A surface that mixes exposed hydrocarbon with charges of both signs poses an awkward problem for a binder, which must cover the greasy parts without depriving the polar groups of partners. The target here, a sporulation protein from Bacillales, offered such a site, mostly on helices, and the binder was an antibody Fv. All structures and outcomes were computed, so the effects described may not hold for real molecules.

Target sequence: MDRTLGYLREILSNYTDQYPAAQKIYLKIKDGQLRSEEELINELTGKEASFLNHILPQEIKHAKEASDTERVTQLSEVYELILM

Starting design: VH: EVQLQESGPSLVKPSQTLSLTCSVTGDSITPESWSWIRKFPGNKLEYMGYIFLNGDTYYHPSLKSRISITRDTSKNQYYLQLNSVTTEDTATYYCARGALLYWGQGTSVTVSS VL: DIVLTQSPATLSVTPGDSVSLSCRASQSENIFMHWYQQKSHESPRLLIKYDDILESGIPSRFSGSGSGTDFTLSINSVETEDFGMYFCQQRSPFYATFGGGTKLEIK

Predicted starting complex, target first:
Amino acid sequence: MDRTLGYLREILSNYTDQYPAAQKIYLKIKDGQLRSEEELINELTGKEASFLNHILPQEIKHAKEASDTERVTQLSEVYELILM
Amino acid sequence: EVQLQESGPSLVKPSQTLSLTCSVTGDSITPESWSWIRKFPGNKLEYMGYIFLNGDTYYHPSLKSRISITRDTSKNQYYLQLNSVTTEDTATYYCARGALLYWGQGTSVTVSS
Amino acid sequence: DIVLTQSPATLSVTPGDSVSLSCRASQSENIFMHWYQQKSHESPRLLIKYDDILESGIPSRFSGSGSGTDFTLSINSVETEDFGMYFCQQRSPFYATFGGGTKLEIK
């Protein structure tokens, strides 16, 4: 599994019980059929992208507070692809 | 390395349409979002809008009635069209790559009769 | 919309001085502050991303700090190559906004 997708799947697992969008994105990642975050982004619906836009800022800020620089890097890579 | 170059007319008459092209070249051109930004005389920057990876567009509310951002991915070109220009649209126009805005070189456009 | 207010509008300094440039956001939720430098006749260049992360290739005399609504770009020991315009920029969903800029000039 791509390292970036691994970090993304980990944070999504905290949301899958309450948010259908999180579950759908989680399932797209889980089989390892995607080779990159770019392939994931091409398969996201607008609602799924909007969901990631809502949660990623807080997850990145939490990683910064924990001094987890690798997690900051990997989650920021996803955020930069979906944000605009 | 990715290179960005804006091109188009340097002089446009009021009421006409301004059309600019952003040409993208380089070894690793990946799908990304692309923005247009302009810098007015006096150094004020305005984010005009962007085209997202999936082709959706988003525009500054003050420009929404007059702006169109499009692309031709087979040519790695991104386009700005601004209709019904006035002298207040005189600015340097930039295209920029990605969410963190890696800027092109800019092209000066004057709107004058 | 989020309004970014930069101050001062102009800052005149002698090379070697240490300076701080301010950017205040009208709202604090879910924003990151990015900082750009634009020298005369050049395009804007990213300096600091995500509030306080130095962009690759930018001298370590530049640093960012702040959270919530108050953000600062600091330059430790200004060099003559540093004068120009400095802009803060934030992202909200679907578009970005810029501050009005601070002009850093040599006294």

Binder residues are marked HC (heavy chain) or LC (light chain), target residues are unmarked, and numbering is sequential along each chain. In the starting model, the LC lay against P57, I60, K61, K64 and Y79, the HC reached I41, and both chains met the terminal stretch from E80 to M84.

## Mutant 1: LC A96F

LC A96, in CDR-L3, had no lasting contact with the target. LC A96F was expected to improve binding over the starting design, and it was carried forward. The new ring rested against L83, HC Y50 also reached that leucine, and LC R91 gained contact with Y79, including a hydrogen bond to its backbone. Phenylalanine probably filled space beside L83 that alanine had left empty.

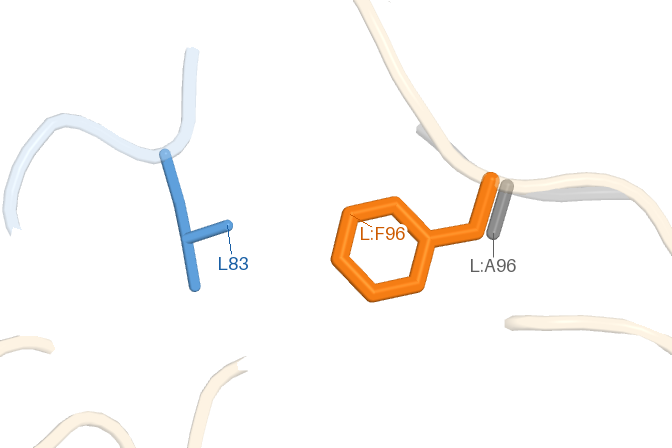
LC A96F beside L83, with the old side chain in gray, the new one in orange and the target in blue. Each close-up shows one of several predicted models, with close polar atoms joined by dashes; a bond that most other predictions lack is treated as absent in the text.

## Mutant 2: HC F52H

In the best design so far, HC F52 of CDR-H2 lay against I41 and L81. In terms of predicted binding, HC F52H made the binder superior, and it was retained. Histidine still touched I41 and added a hydrogen bond to the L81 backbone, while HC L53 gained contact with I41. A ring with polar nitrogens plausibly suited a spot where hydrocarbon adjoined exposed backbone.

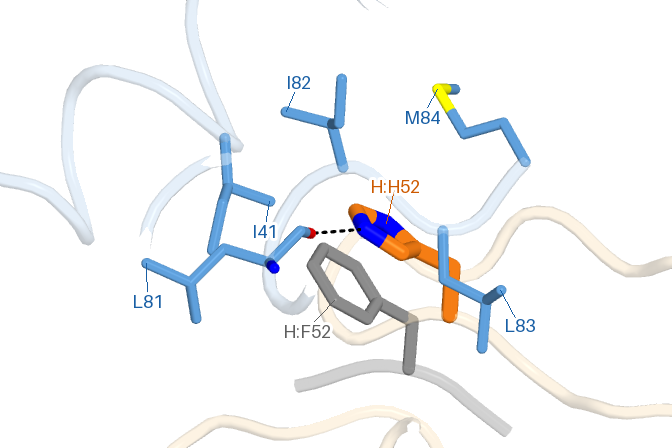
HC F52H with I41 and the stretch from L81 to M84.

## Mutant 3: HC S33G

HC S33, in CDR-H1, only grazed L83. For the HC S33G variant, the computed strength of binding stayed about the same, and serine remained. Glycine brushed M84, and HC H52 and HC L53 formed hydrogen bonds to the M84 backbone. However, HC Y50 left L83, and LC R91 lost its bonds to N53 and the Y79 backbone. Gains and losses apparently cancelled.

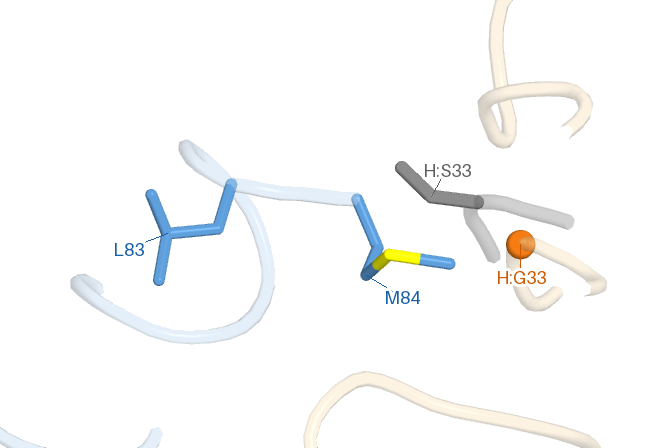
HC S33G near L83 and M84.

## Mutant 4: HC Y50R

HC Y50, in CDR-H2, touched L83 and M84 and hydrogen-bonded to the backbone of both. The HC Y50R variant was predicted to associate far more readily than the best design so far, and it took that place. Arginine kept the L83 contact and the bond to M84. Elsewhere, LC D51 gained a salt bridge with K61, LC P93 met N53 and LC F94 met S50, although HC L53 left I41. Because M84 ended the modelled chain, its terminal carboxylate may have favored a positive neighbor.

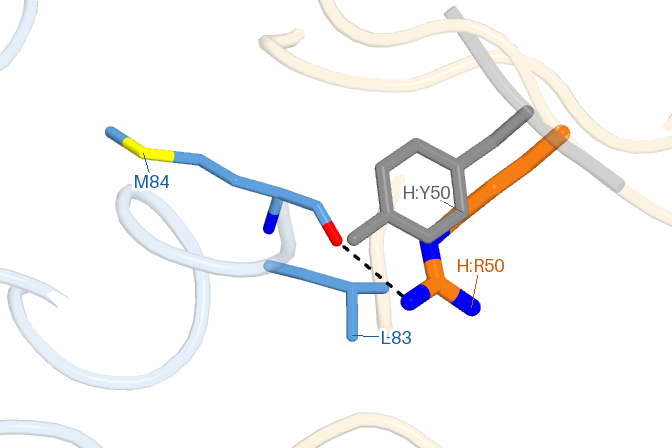
HC Y50R with L83 and M84.

## Mutant 5: LC R91I

LC R91, in CDR-L3, lay along Y79 and L83 and hydrogen-bonded to N53 and to both the side chain and backbone of Y79. Per the model, LC R91I probably lowered affinity greatly, and it was dropped. Isoleucine retained only the L83 contact. Despite some new contacts nearby, HC R50 left L83, and HC H52 lost I41 and its bond to L81. A short hydrocarbon presumably could not replace arginine's polar tip.

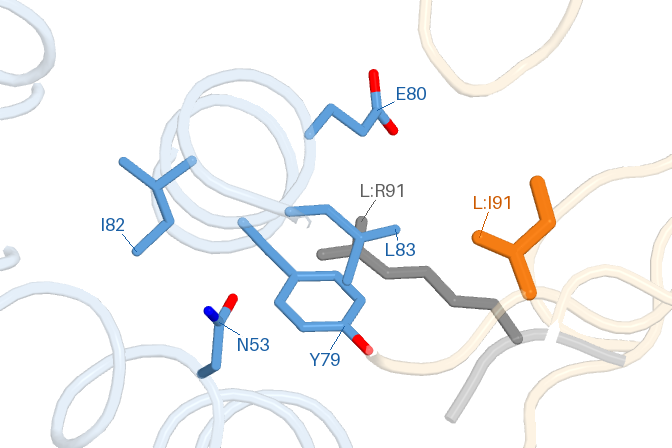
LC R91I among N53, Y79, E80, I82 and L83.

## Mutant 6: HC R50Q

HC R50 touched L83 and bonded to the M84 backbone. HC R50Q was expected to weaken binding greatly, so arginine stayed. Glutamine rested against M84 but made neither of those interactions, and LC R91 lost its bond to N53. Tyrosine and arginine had both reached the terminal backbone, which suggested that length mattered, with charge perhaps giving arginine its advantage.

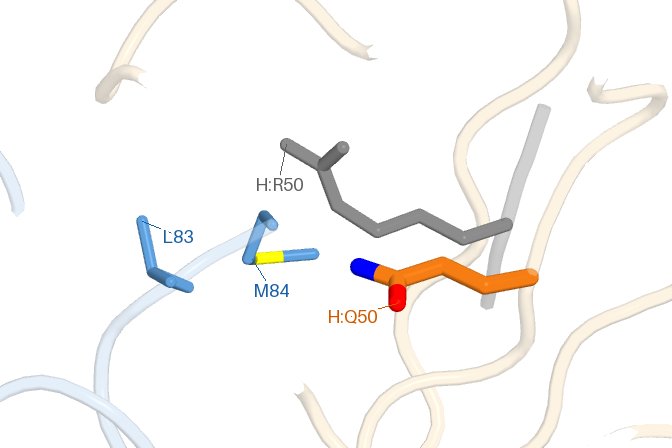
HC R50Q beside L83 and M84.

## Mutant 7: HC D56L

HC D56, in CDR-H2, lay against M84. In predicted binding, HC D56L left the binder inferior to the best design so far, and it was set aside. Leucine scarcely reached M84, so the added hydrocarbon bought no packing. HC E32 also came close to the like-charged E80, and that repulsion may have contributed.

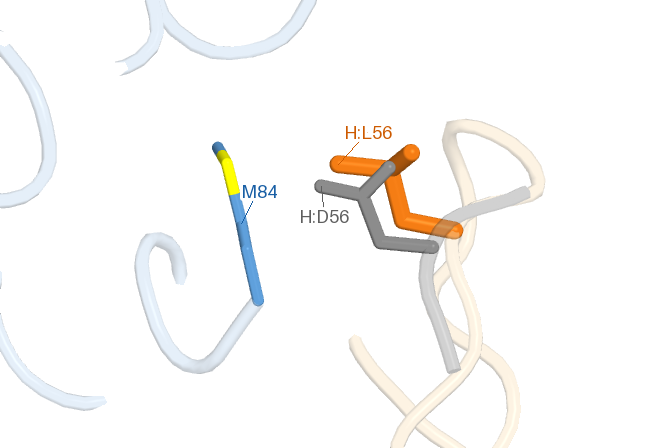
HC D56L near M84.

## Mutant 8: LC R91Y

LC R91Y placed a phenol where arginine had linked N53, Y79 and L83. For this variant, the modelled strength of binding shrank sharply, and the edit was rejected. Tyrosine preserved the packing with Y79 and L83 but none of the hydrogen bonds, and the salt bridge from LC D51 to K61 disappeared. A hydroxyl on a rigid ring seemed a poor substitute for a flexible group with several donors.

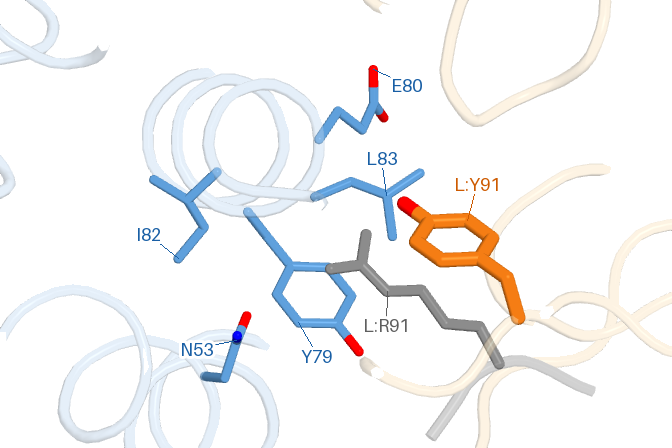
LC R91Y with N53, Y79, E80, I82 and L83.

## Mutant 9: LC R91F

LC R91F exchanged the same arginine, with its bonds to N53 and Y79, for a nonpolar ring. The variant was predicted to associate far less readily than the best design so far and was not kept. Phenylalanine touched Y79 and L83 without hydrogen bonding, while LC P93 lost H54 and LC F94 lost S50. Covering the hydrophobic residues was apparently not enough.

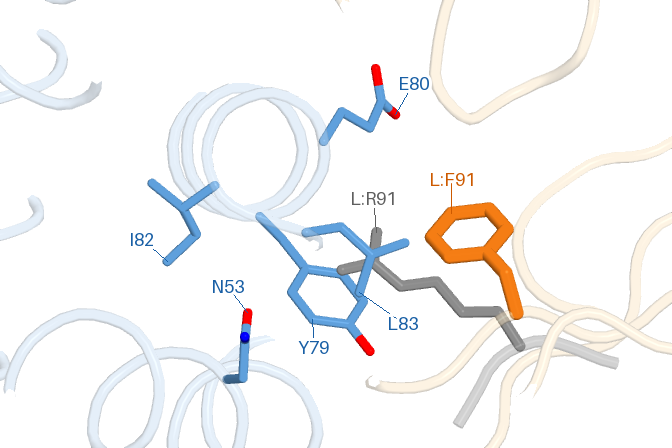
LC R91F amid N53, Y79, E80, I82 and L83.

## Mutant 10: LC F96W

LC F96 rested against L83. According to the model, LC F96W probably reduced affinity severely, and phenylalanine was retained. Tryptophan found no stable target contact, HC R50 left L83, and the backbone bonds from HC H52 to L81 and from LC R91 to Y79 were lost. The space seemed to suit one ring, with alanine too small and tryptophan too bulky.

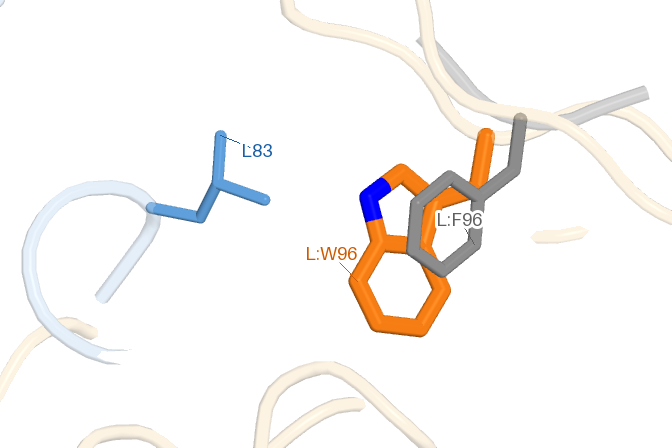
LC F96W near L83.

## Mutant 11: LC R91W

LC R91W put an indole in place of the arginine that contacted N53, Y79 and L83. The edit was expected to weaken binding, though less than the earlier replacements here, and it was discarded. Tryptophan spread over Y79, E80 and L83 but made no hydrogen bonds to them, and the salt bridge from LC D51 to K61 was lost. Its broader surface may have offered partial compensation.

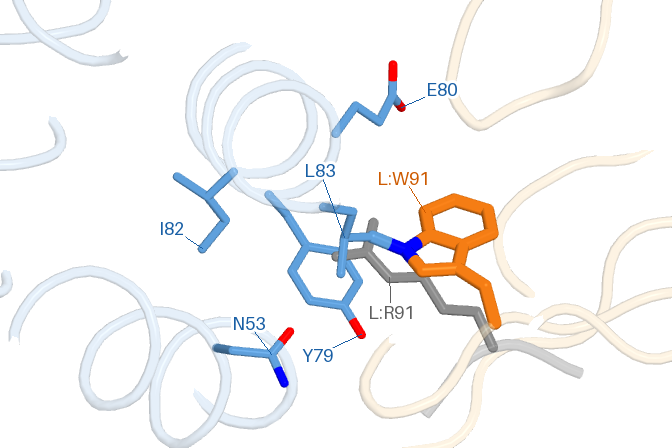
LC R91W with N53, Y79, E80, I82 and L83.

## Mutant 12: LC R91G

LC R91G removed the side chain that had lain along Y79 and L83 and bonded to N53. By prediction, this made the binder far inferior to the best design so far, which stood. Glycine bonded to Y79 through its own backbone, but the packing and the link to N53 were gone. Taken together, the replacements suggested that this position needed both reach and hydrogen bonding.

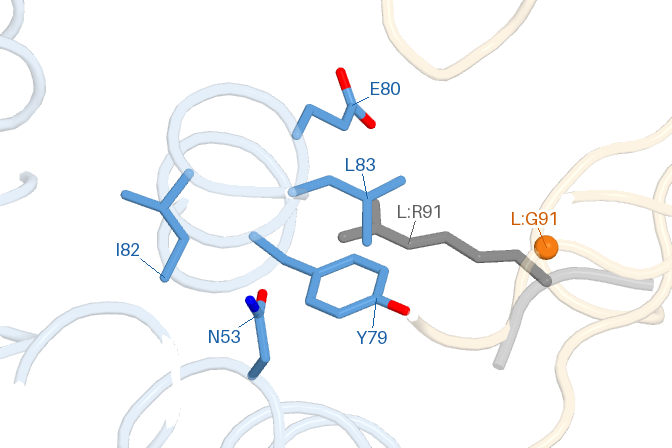
LC R91G near N53, Y79, E80, I82 and L83.

## Mutant 13: LC D52Y

LC D52, in CDR-L2, formed a salt bridge with K64. For the LC D52Y variant, predicted binding strength fell steeply, so aspartate stayed. Tyrosine lay against K64 and hydrogen-bonded to T69, and LC D51 took up a salt bridge with K64. However, LC Y50 lost its backbone bond to that lysine, and LC P93 left N53 and H54. The rearrangement probably cost more than the new contacts returned.

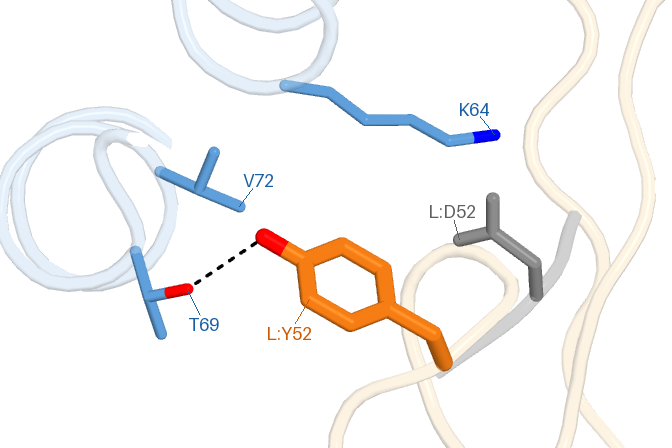
LC D52Y with K64, T69 and V72.

## Mutant 14: LC N30Y

LC N30, in CDR-L1, touched P57. The LC N30Y variant was computed to associate less readily than the best design so far and was not adopted. Tyrosine kept P57 and added both packing and a hydrogen bond with Q58, with no losses elsewhere. The contacts did not explain this result.

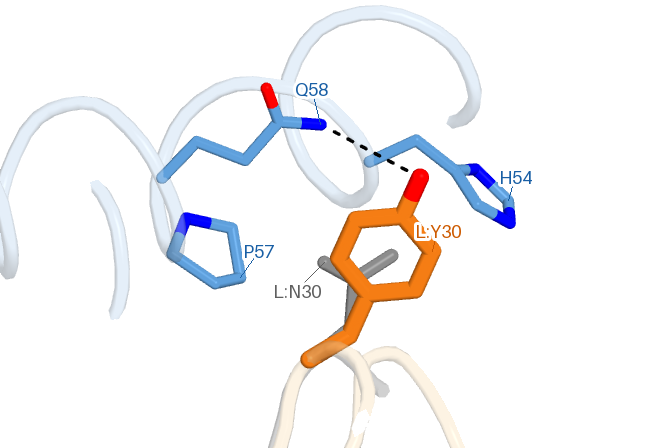
LC N30Y near H54, P57 and Q58.

## Mutant 15: HC E32K

HC E32, in CDR-H1, had no persistent target contact. Per the model, HC E32K probably lowered affinity, and glutamate remained. Lysine found no partner either, despite the acidic E80 in this region, while HC R50 lost its bond to M84 and HC H52 left I41. The charge reversal may have acted indirectly, by unsettling CDR-H2.

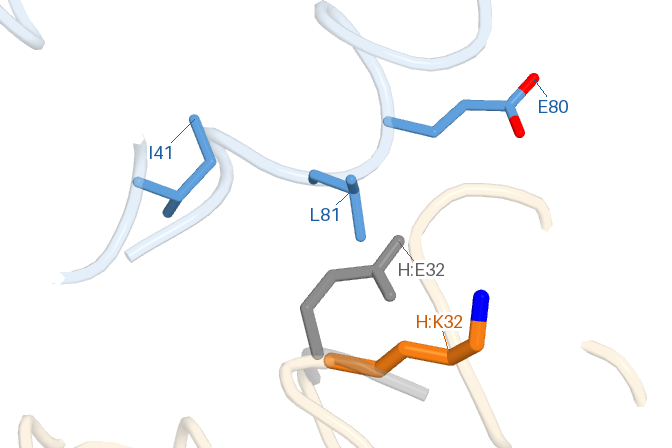
HC E32K with I41, E80 and L81.

## Mutant 16: HC L100F

HC L100, in CDR-H3, lay against E80. HC L100F was expected to weaken binding greatly, and it was not carried forward. Phenylalanine still touched E80, but HC H52 lost both I41 and its bond to L81, and LC N30 left P57. The larger ring may have shifted how the Fv sat on the target.

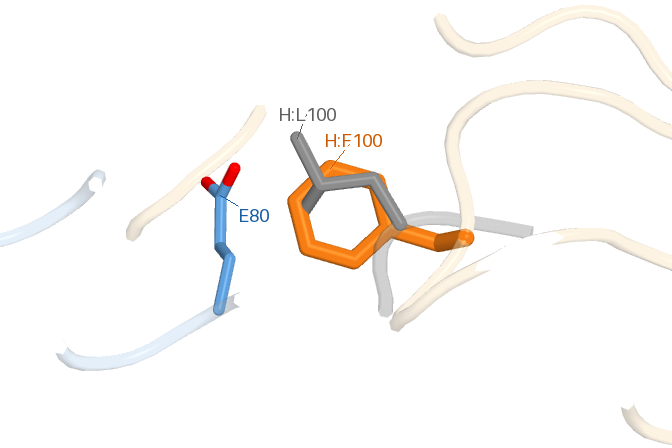
HC L100F beside E80.

## What the predictions favored

The best design overall was LC A96F + HC F52H + HC Y50R, which had a confidently modelled interface and was predicted to bind far better than the starting design.

Final design: VH: EVQLQESGPSLVKPSQTLSLTCSVTGDSITPESWSWIRKFPGNKLEYMGRIHLNGDTYYHPSLKSRISITRDTSKNQYYLQLNSVTTEDTATYYCARGALLYWGQGTSVTVSS VL: DIVLTQSPATLSVTPGDSVSLSCRASQSENIFMHWYQQKSHESPRLLIKYDDILESGIPSRFSGSGSGTDFTLSINSVETEDFGMYFCQQRSPFYFTFGGGTKLEIK

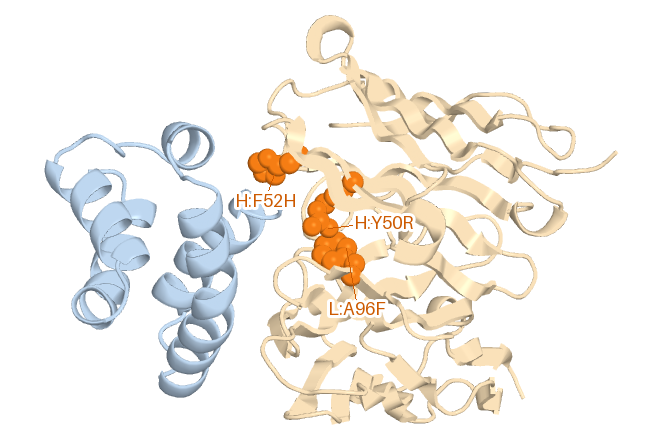
The final complex, with the target in pale blue, the binder in pale orange and the side chains that differ from the start as orange spheres.

The predictions favored a binder that enclosed L83 while offering hydrogen bonds to the backbone around it. This called for phenylalanine at LC 96, histidine at HC 52 for I41 and the L81 backbone, and arginine at HC 50 for the backbone of M84. That last preference might differ if the natural protein continues beyond M84. Arginine at LC 91, joining N53, Y79 and L83, outperformed every replacement tried.

Along the helices, the preferred design paired K61 and K64 with the aspartates at LC 51 and LC 52, and kept leucine at HC 100 against E80. The aromatic residues LC F32, LC Y50 and LC F94 covered further helical surface, although they were never varied.

The predictions argued against larger rings at LC 96 or HC 100, a shorter neutral side chain at HC 50, and a charge reversal at HC 32. They also disfavored trading the polar residues at LC 30, LC 52, LC 91 or HC 56 for the aromatic or aliphatic ones tried, even where new contacts appeared.